# Side-chain preferences of a minibinder against a TetR-type protein

The binder covers a largely helical surface of its target, an HTH tetR-type domain-containing protein. An aromatic and aliphatic patch bordered by histidines lies at one end of this surface, and an alanine-rich stretch with a nearby arginine lies at the other. The binder has 65 residues, arranged as two helices joined by a loop. All structures and binding effects described here are computational predictions, with no experimental measurements behind them.

Target sequence: MGTSRGAAGARRPGGRTARVREKVLEAVGPLLVEYGFDGLTVDAVAARSGVHRATVYRRWRDVGGLLADALDAAGDDGWSPPDTGSLEGDLRALNGEVQEALTEEPSVALAMIAASFRSEEAARSLRRFWEERYDRCVAIVDRAVARGELEPPVEARKLVVSSTSPVYHHRVLLHAAPGPELPAEAARAAVLAARAGAFRSPPGAPSGRRSADQPAAAAGPGT

Starting binder sequence: SDLEEVKHFYRLGKAAYEEGERQLAEAVAKGEYLNGWSPENAAIFLDMHELYLEALEKLRRQLEQ

The predicted pose of the binder on its target:
Amino acid sequence: MGTSRGAAGARRPGGRTARVREKVLEAVGPLLVEYGFDGLTVDAVAARSGVHRATVYRRWRDVGGLLADALDAAGDDGWSPPDTGSLEGDLRALNGEVQEALTEEPSVALAMIAASFRSEEAARSLRRFWEERYDRCVAIVDRAVARGELEPPVEARKLVVSSTSPVYHHRVLLHAAPGPELPAEAARAAVLAARAGAFRSPPGAPSGRRSADQPAAAAGPGT
Amino acid sequence: SDLEEVKHFYRLGKAAYEEGERQLAEAVAKGEYLNGWSPENAAIFLDMHELYLEALEKLRRQLEQ
């Protein structure tokens, strides 16, 4: 995770409304880690953030709104995918970032993912977060094509999702402690498959499809 | 060899997939969430993992030709 501070602009990052939002959303992660979804209430957020309960209710309405806005804020972080000089290096590094985020103690990322599916609004925000992260990761595949590692056209999102999927499956779904080799193994498997054409677009297949009717493409996580 | 690596990765991934299916079926039978997930939301992670397994299976078939 890079810091996204910095460039002067038309924005007012220090405004009273933005400062209140920052205080409120900064309380969400610690409360989820400490108490889980059931401990994330408007009252608890107000107490932890020092923002009046009425203000939190007015602006976020409920826990789902808090989670949704926290996810939206997390997506606005200026993160860029790894750039190591090779497809396998980039995917290995990406998988390692995901595994580290999900296995560190405590893991805000794991807590946020687990909590988001308790609210339809938060789940939509998580989906947008993942879609945007995987969109950034297309650069990994574009660079590999430019280096001659892969022949276009490539279903780039499917390739990256396939590489990250074992990490999410083990840690999030199974609640397992994934081994230290899993990031590298998953990346290697994805690369071997990609070199063999597993992610080549069939002739006549629509490219750049923007439909959410394909679960893997719409539900794929990022860091 | 590549074939042996692919077979290894597939075996491990398939076992993990089958464990996920087993846990989900058990949760459904009990009317429970799986680790905080509804059956519909848990299926998202199974679908993602299936994409990984499909890529490996395509590769395995090509290598055995």

Each candidate carries one mutation and is compared with the working design, meaning the best sequence up to that point. Mutations are always in the binder, and residues numbered above 65 belong to the target.

## The loop and the adjoining helices

The first candidate, with leucine in place of Trp37, is strongly favored by the calculation. Tryptophan at this loop position rests against the target's Ile113, Ala114, Phe117 and Val172. Leucine keeps only Phe117 from that set and adds Leu173. Elsewhere in the binder, Asn35 gains a hydrogen bond to His175 and Phe45 reaches Phe117, while Leu51 leaves Val161. The smaller hydrophobic side chain may let the loop and its neighbors settle more closely against the target. Leu37 enters the working design.

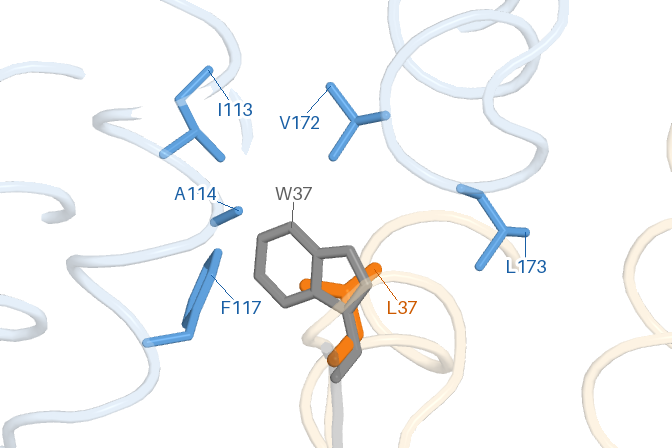
Leucine (orange) in place of Trp37 (gray), with target residues Ile113, Ala114, Phe117, Val172 and Leu173 in blue. In every panel, a dashed line is a polar contact in that particular model; the text counts only contacts that most of the models share.

Isoleucine in place of Gly20, in the first helix, is strongly disfavored. The glycine only grazes the target's Leu173 and Leu174, and with isoleucine the binder cannot be placed reliably. A plausible reading is that the helix passes too close to these leucines to accommodate a branched side chain.

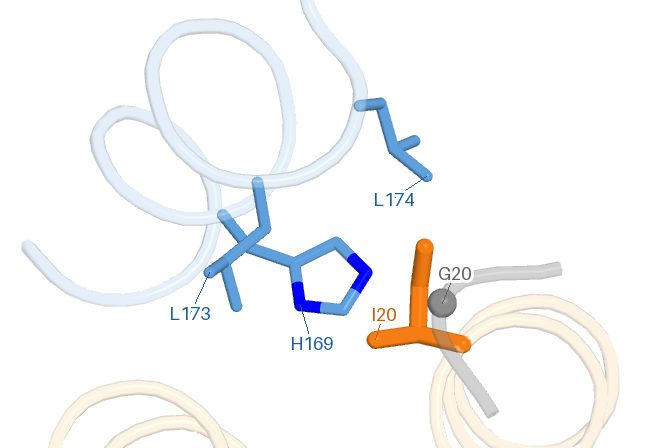
Isoleucine in place of Gly20, shown with target residues His169, Leu173 and Leu174.

With isoleucine in place of Phe45, in the second helix, the candidate is disfavored by a wide margin. The phenylalanine touches the target's Phe117, Tyr168, Val172, Leu173 and Ala217. Isoleucine retains Val172 and Leu173 and picks up His169, but loses Ala217 and the aromatic partners. New contacts from binder Leu51 to Val161 and from Tyr52 to Ser162 apparently do not make up for the missing ring.

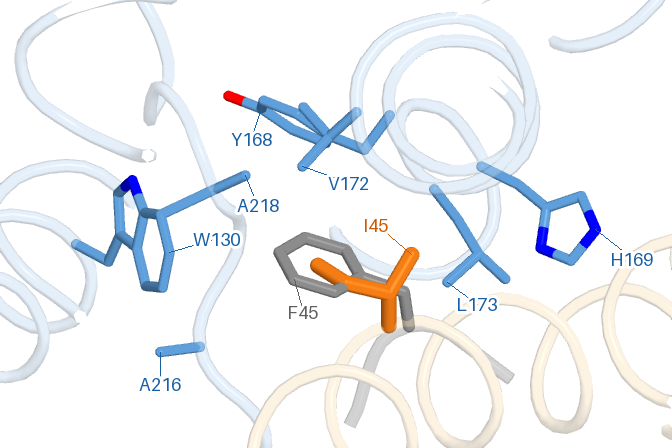
Isoleucine in place of Phe45, among target residues including Trp130, Tyr168, His169, Val172 and Leu173.

The calculation strongly disfavors proline in place of Tyr17. The tyrosine makes only marginal contact with target His169, yet the proline candidate has no dependable binding arrangement. Proline lacks the backbone amide hydrogen that a helix uses for hydrogen bonding, so distortion of the first helix is a likely cause.

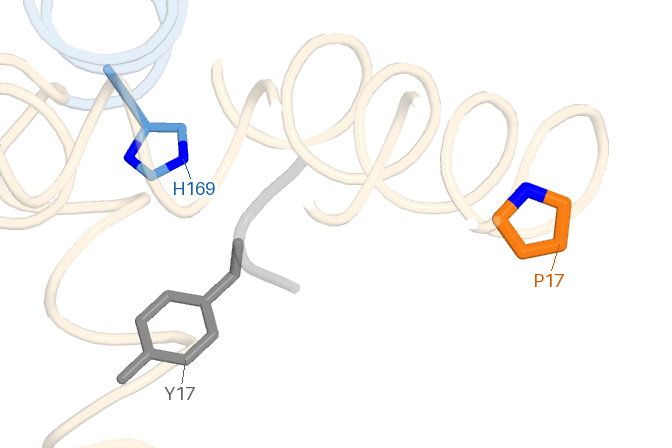
Proline in place of Tyr17, laid onto the working design's pose beside target His169.

Phenylalanine in place of Tyr17 is neither favored nor disfavored to any clear degree. Its ring brushes target His169 much as the tyrosine does, which suggests that the hydroxyl contributes little. This also fits the view that proline's penalty arises in the backbone. The working design keeps Tyr17.

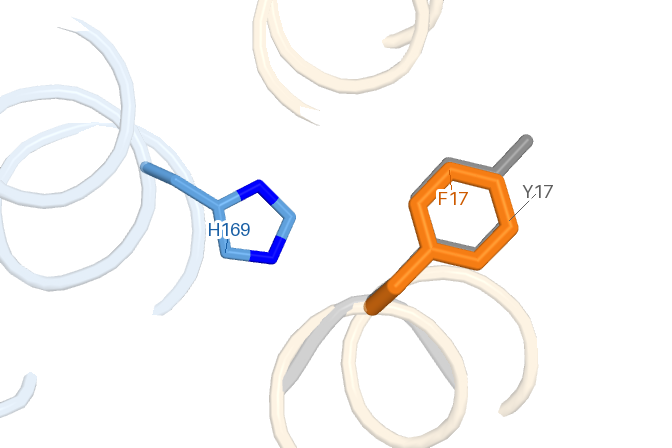
Phenylalanine in place of Tyr17, next to target His169.

In the loop, tyrosine in place of Asn35 is heavily disfavored by the calculation. Asparagine hydrogen-bonds to the backbone of target Leu173 and to His175, against which it also rests. Tyrosine touches the same residues but forms no hydrogen bond with them. The short amide probably fixes the loop in a geometry that a long aromatic side chain cannot reproduce.

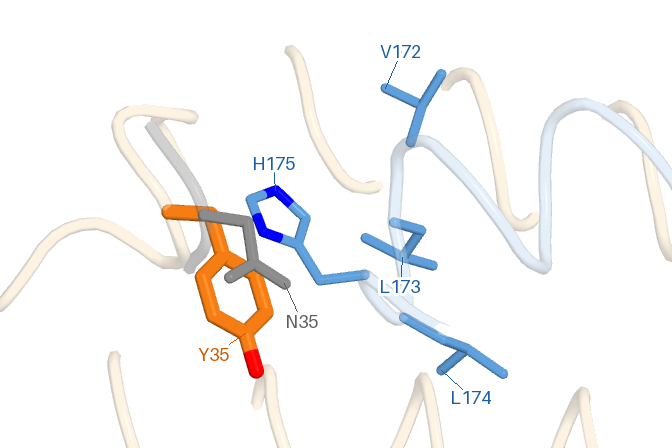
Tyrosine in place of Asn35, with target residues Val172, Leu173, Leu174 and His175.

Serine in place of Phe45 is strongly disfavored. Whereas phenylalanine spans the target's Phe117, Tyr168, Val172 and Leu173, the serine candidate yields no trustworthy model of the complex, so its contacts cannot be described. A small polar group would presumably leave much of this hydrophobic patch uncovered.

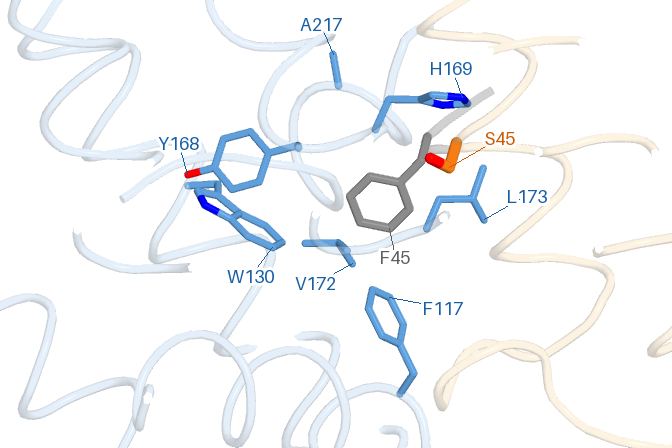
Serine in place of Phe45, with target residues including Phe117, Trp130, Tyr168, Val172 and Leu173.

A candidate carrying lysine in place of Leu37 is disfavored by a large margin. Leucine lies against the target's Phe117 and Leu173, while lysine finds no lasting partner. Neighboring loop residues let go too: Leu34 leaves Leu173, and Asn35 loses its hydrogen bonds to Leu173 and His175. Contacts appear from binder Gln23 to Leu174, Ala42 to Phe117 and Phe45 to Ile113, suggesting that the binder shifts when a charge is placed at this nonpolar site.

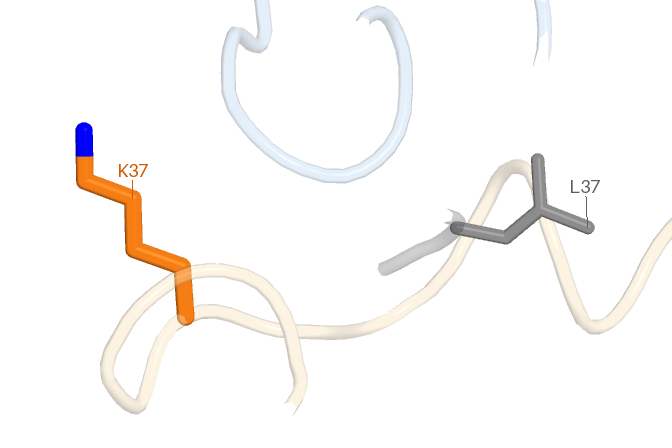
Lysine in place of Leu37, with the earlier binder laid onto the new pose and no target residue near enough to draw.

## The middle of the second helix and the hydrophobic patch

Glutamine in place of His49 is favored by the calculation. The histidine sits against the target's Pro166 and His169, and glutamine keeps only His169. The gains lie elsewhere along the second helix, where Phe45 forms a backbone hydrogen bond to His169 and Leu51 meets Val161 and Ser162. A flexible, neutral side chain may allow this helix to seat better than the rigid imidazole ring does. Gln49 is carried forward alongside Leu37.

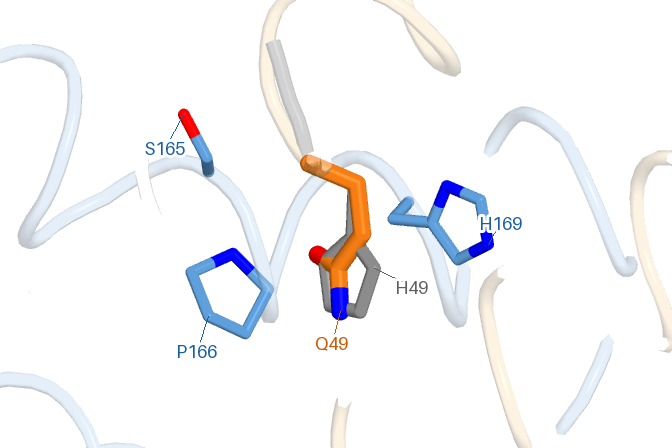
Glutamine in place of His49, beside target residues Ser165, Pro166 and His169.

Against this updated working design, valine in place of Leu37 is strongly disfavored. Valine still touches target Phe117 but, being one carbon shorter, no longer reaches Leu173. Hydrophobic character alone therefore seems insufficient. Among tryptophan, lysine, valine and leucine, only leucine links Phe117 with Leu173, which may explain the preference for it.

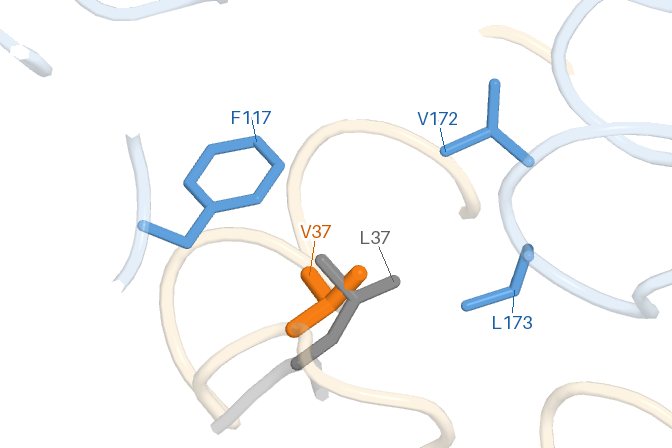
Valine in place of Leu37, with target residues Phe117, Val172 and Leu173.

Isoleucine in place of Phe45, now in the presence of Gln49, is again strongly disfavored by the calculation. It contacts the target's His169, Val172 and Leu173 but gives up Phe117, Tyr168 and the backbone hydrogen bond to His169. Binder Leu37 gains Val172 and Leu59 gains Ala196, while Tyr52 loses Ala186. The preference for the ring thus holds with either histidine or glutamine at position 49.

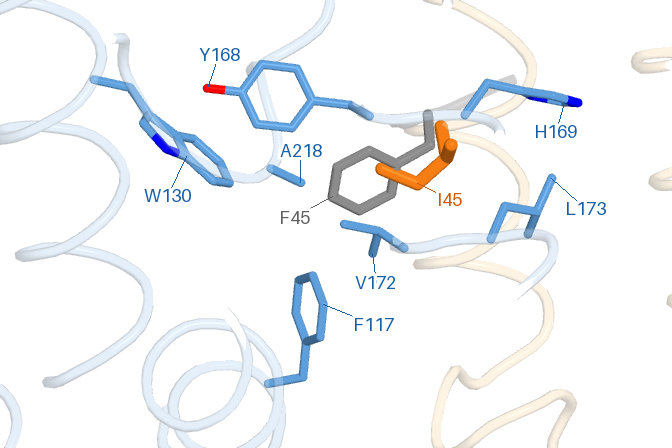
Isoleucine in place of Phe45, with target residues including Phe117, Tyr168, His169, Val172 and Leu173.

## The alanine-rich stretch and contacts along both helices

The calculation heavily disfavors alanine in place of Leu56. Leucine reaches from the second helix to target Ala189, whereas alanine makes no persistent contact. Losses also appear farther away, including the hydrogen bond from binder Asn35 to His175 and the packing of Leu37 against Leu173 and Met48 against Val161. Opposite a residue as small as Ala189, the binder probably has to supply the bulk that keeps its helix in position.

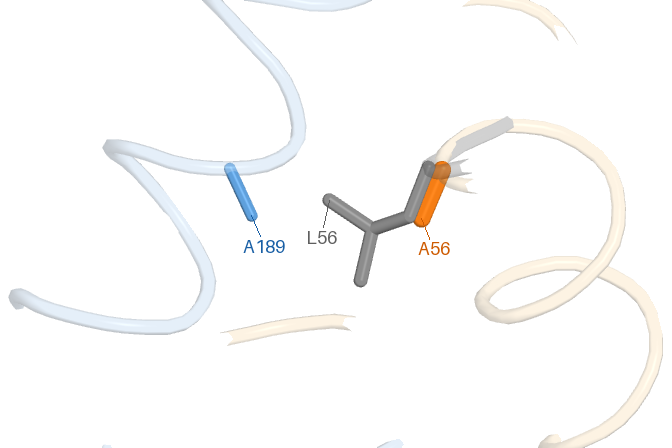
Alanine in place of Leu56, opposite target Ala189.

Methionine in place of Lys58 leaves the calculated outcome essentially unchanged. Lysine touches Ala198 in a target loop, and methionine touches Gly197 as well. Neither the positive charge nor the added nonpolar contact appears to matter much near this end of the second helix, and Lys58 is retained.

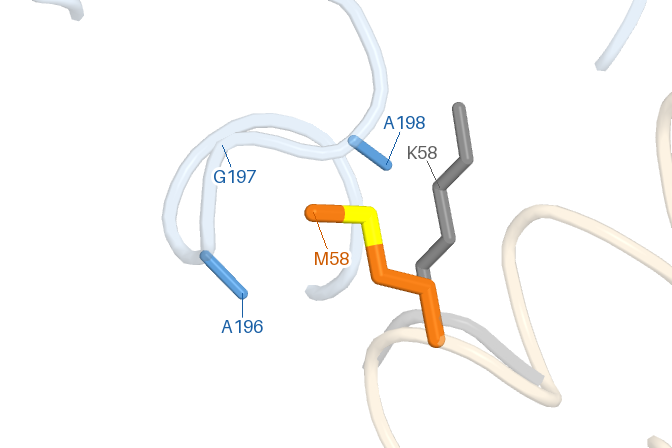
Methionine in place of Lys58, near target residues Ala196, Gly197 and Ala198.

The candidate with methionine in place of Phe45 is strongly disfavored. Methionine preserves contact with the target's Tyr168, Val172 and Leu173 and adds Ala218, but Phe117 and the backbone hydrogen bond to His169 are lost. Keeping Tyr168 is evidently not enough. Since isoleucine also misses Phe117, the reach and flat shape of the phenyl ring may be what the aliphatic substitutes lack.

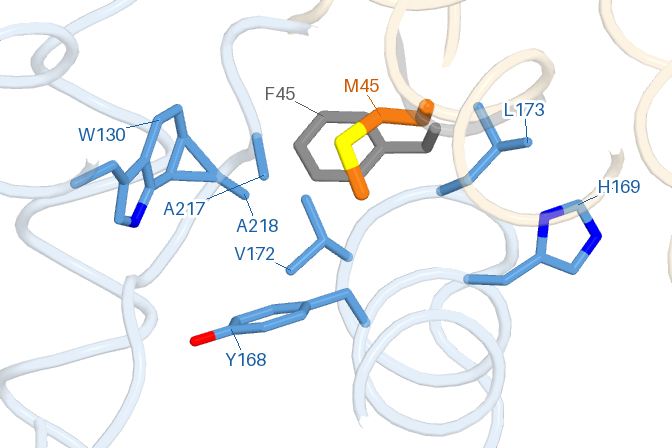
Methionine in place of Phe45, among target residues including Tyr168, His169, Val172, Leu173 and Ala218.

Near the start of the first helix, lysine in place of Glu5 is sharply disfavored by the calculation. Glutamate forms a salt bridge with target Arg188, and after the charge reversal the binder's position on the target is uncertain. The likely explanation is that the mutation removes an attraction and sets a positive charge near the arginine.

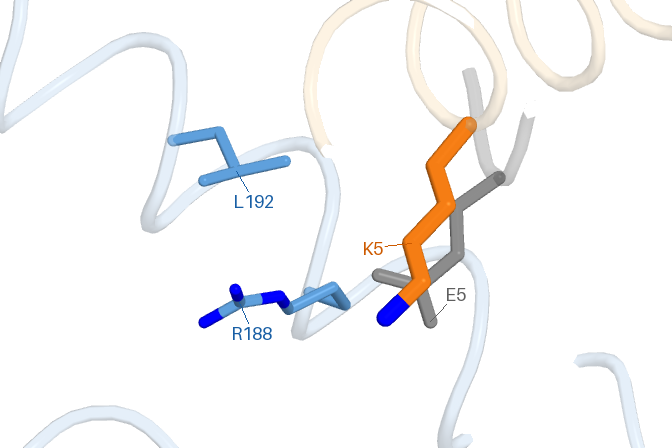
Lysine in place of Glu5, with target residues Arg188 and Leu192.

The calculation is roughly indifferent to lysine in place of Leu46. Leucine rests on target Leu173, while lysine only skims that residue and His169. The backbone hydrogen bonds from binder Ala16 and Phe45 to His169 disappear, and Leu37 gains Val172. The contacts do not explain why these losses cost so little. Leu46 stays in the working design.

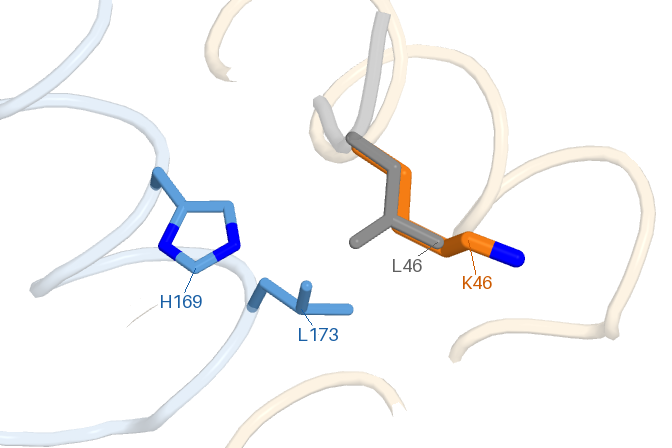
Lysine in place of Leu46, beside target residues His169 and Leu173.

Tyrosine in place of Ala55 is strongly disfavored. Alanine lies against target Phe199, and tyrosine keeps that contact while adding Ala198. Two helical turns away, however, binder Met48 loses its packing against Val161 and Tyr168 and its backbone hydrogen bond to Ser165. The large ring may act as a wedge, gaining a local contact while displacing the middle of the helix.

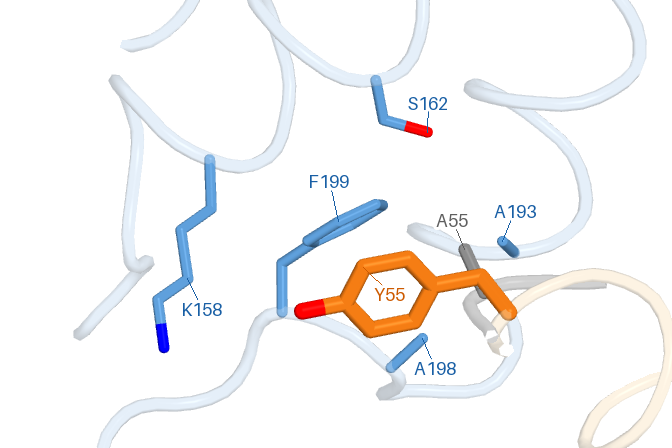
Tyrosine in place of Ala55, with target residues Lys158, Ser162, Ala193, Ala198 and Phe199.

## The interface as a whole

The best design in the series has leucine in place of Trp37 and glutamine in place of His49. It is strongly favored over the starting sequence, and its interface is predicted with confidence.

Final binder sequence: SDLEEVKHFYRLGKAAYEEGERQLAEAVAKGEYLNGLSPENAAIFLDMQELYLEALEKLRRQLEQ

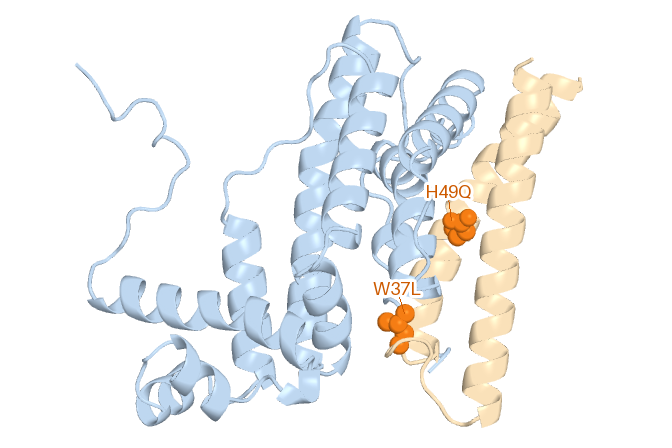
The final complex, with the target in pale blue, the binder in pale orange and the changed side chains, Leu37 and Gln49, as orange spheres.

The predictions favor a binder that fits the target's hydrophobic patch around Phe117 and Leu173 with specific shapes: leucine at position 37 and phenylalanine at position 45. Beside the patch they favor Asn35, whose amide can hydrogen-bond to the Leu173 backbone and His175, and glutamine over histidine at position 49. At the other end they favor a substantial nonpolar side chain at position 56, facing target Ala189, and an acidic one at position 5, facing Arg188. Binder Asp2, Phe9, Met48, Tyr52 and Leu59 also line the modelled interface, although no candidate tests them directly.

The calculation tolerates phenylalanine at binder position 17, lysine at 46 and methionine at 58, without clear benefit. For predicted binding, the changes to avoid are added bulk at Gly20 or Ala55, proline at position 17, a positive charge at 5 or 37, and trimming Leu56 to alanine. The predictions likewise argue against exchanging Asn35, Leu37 or Phe45 for side chains that still touch the target but miss the partners these residues reach.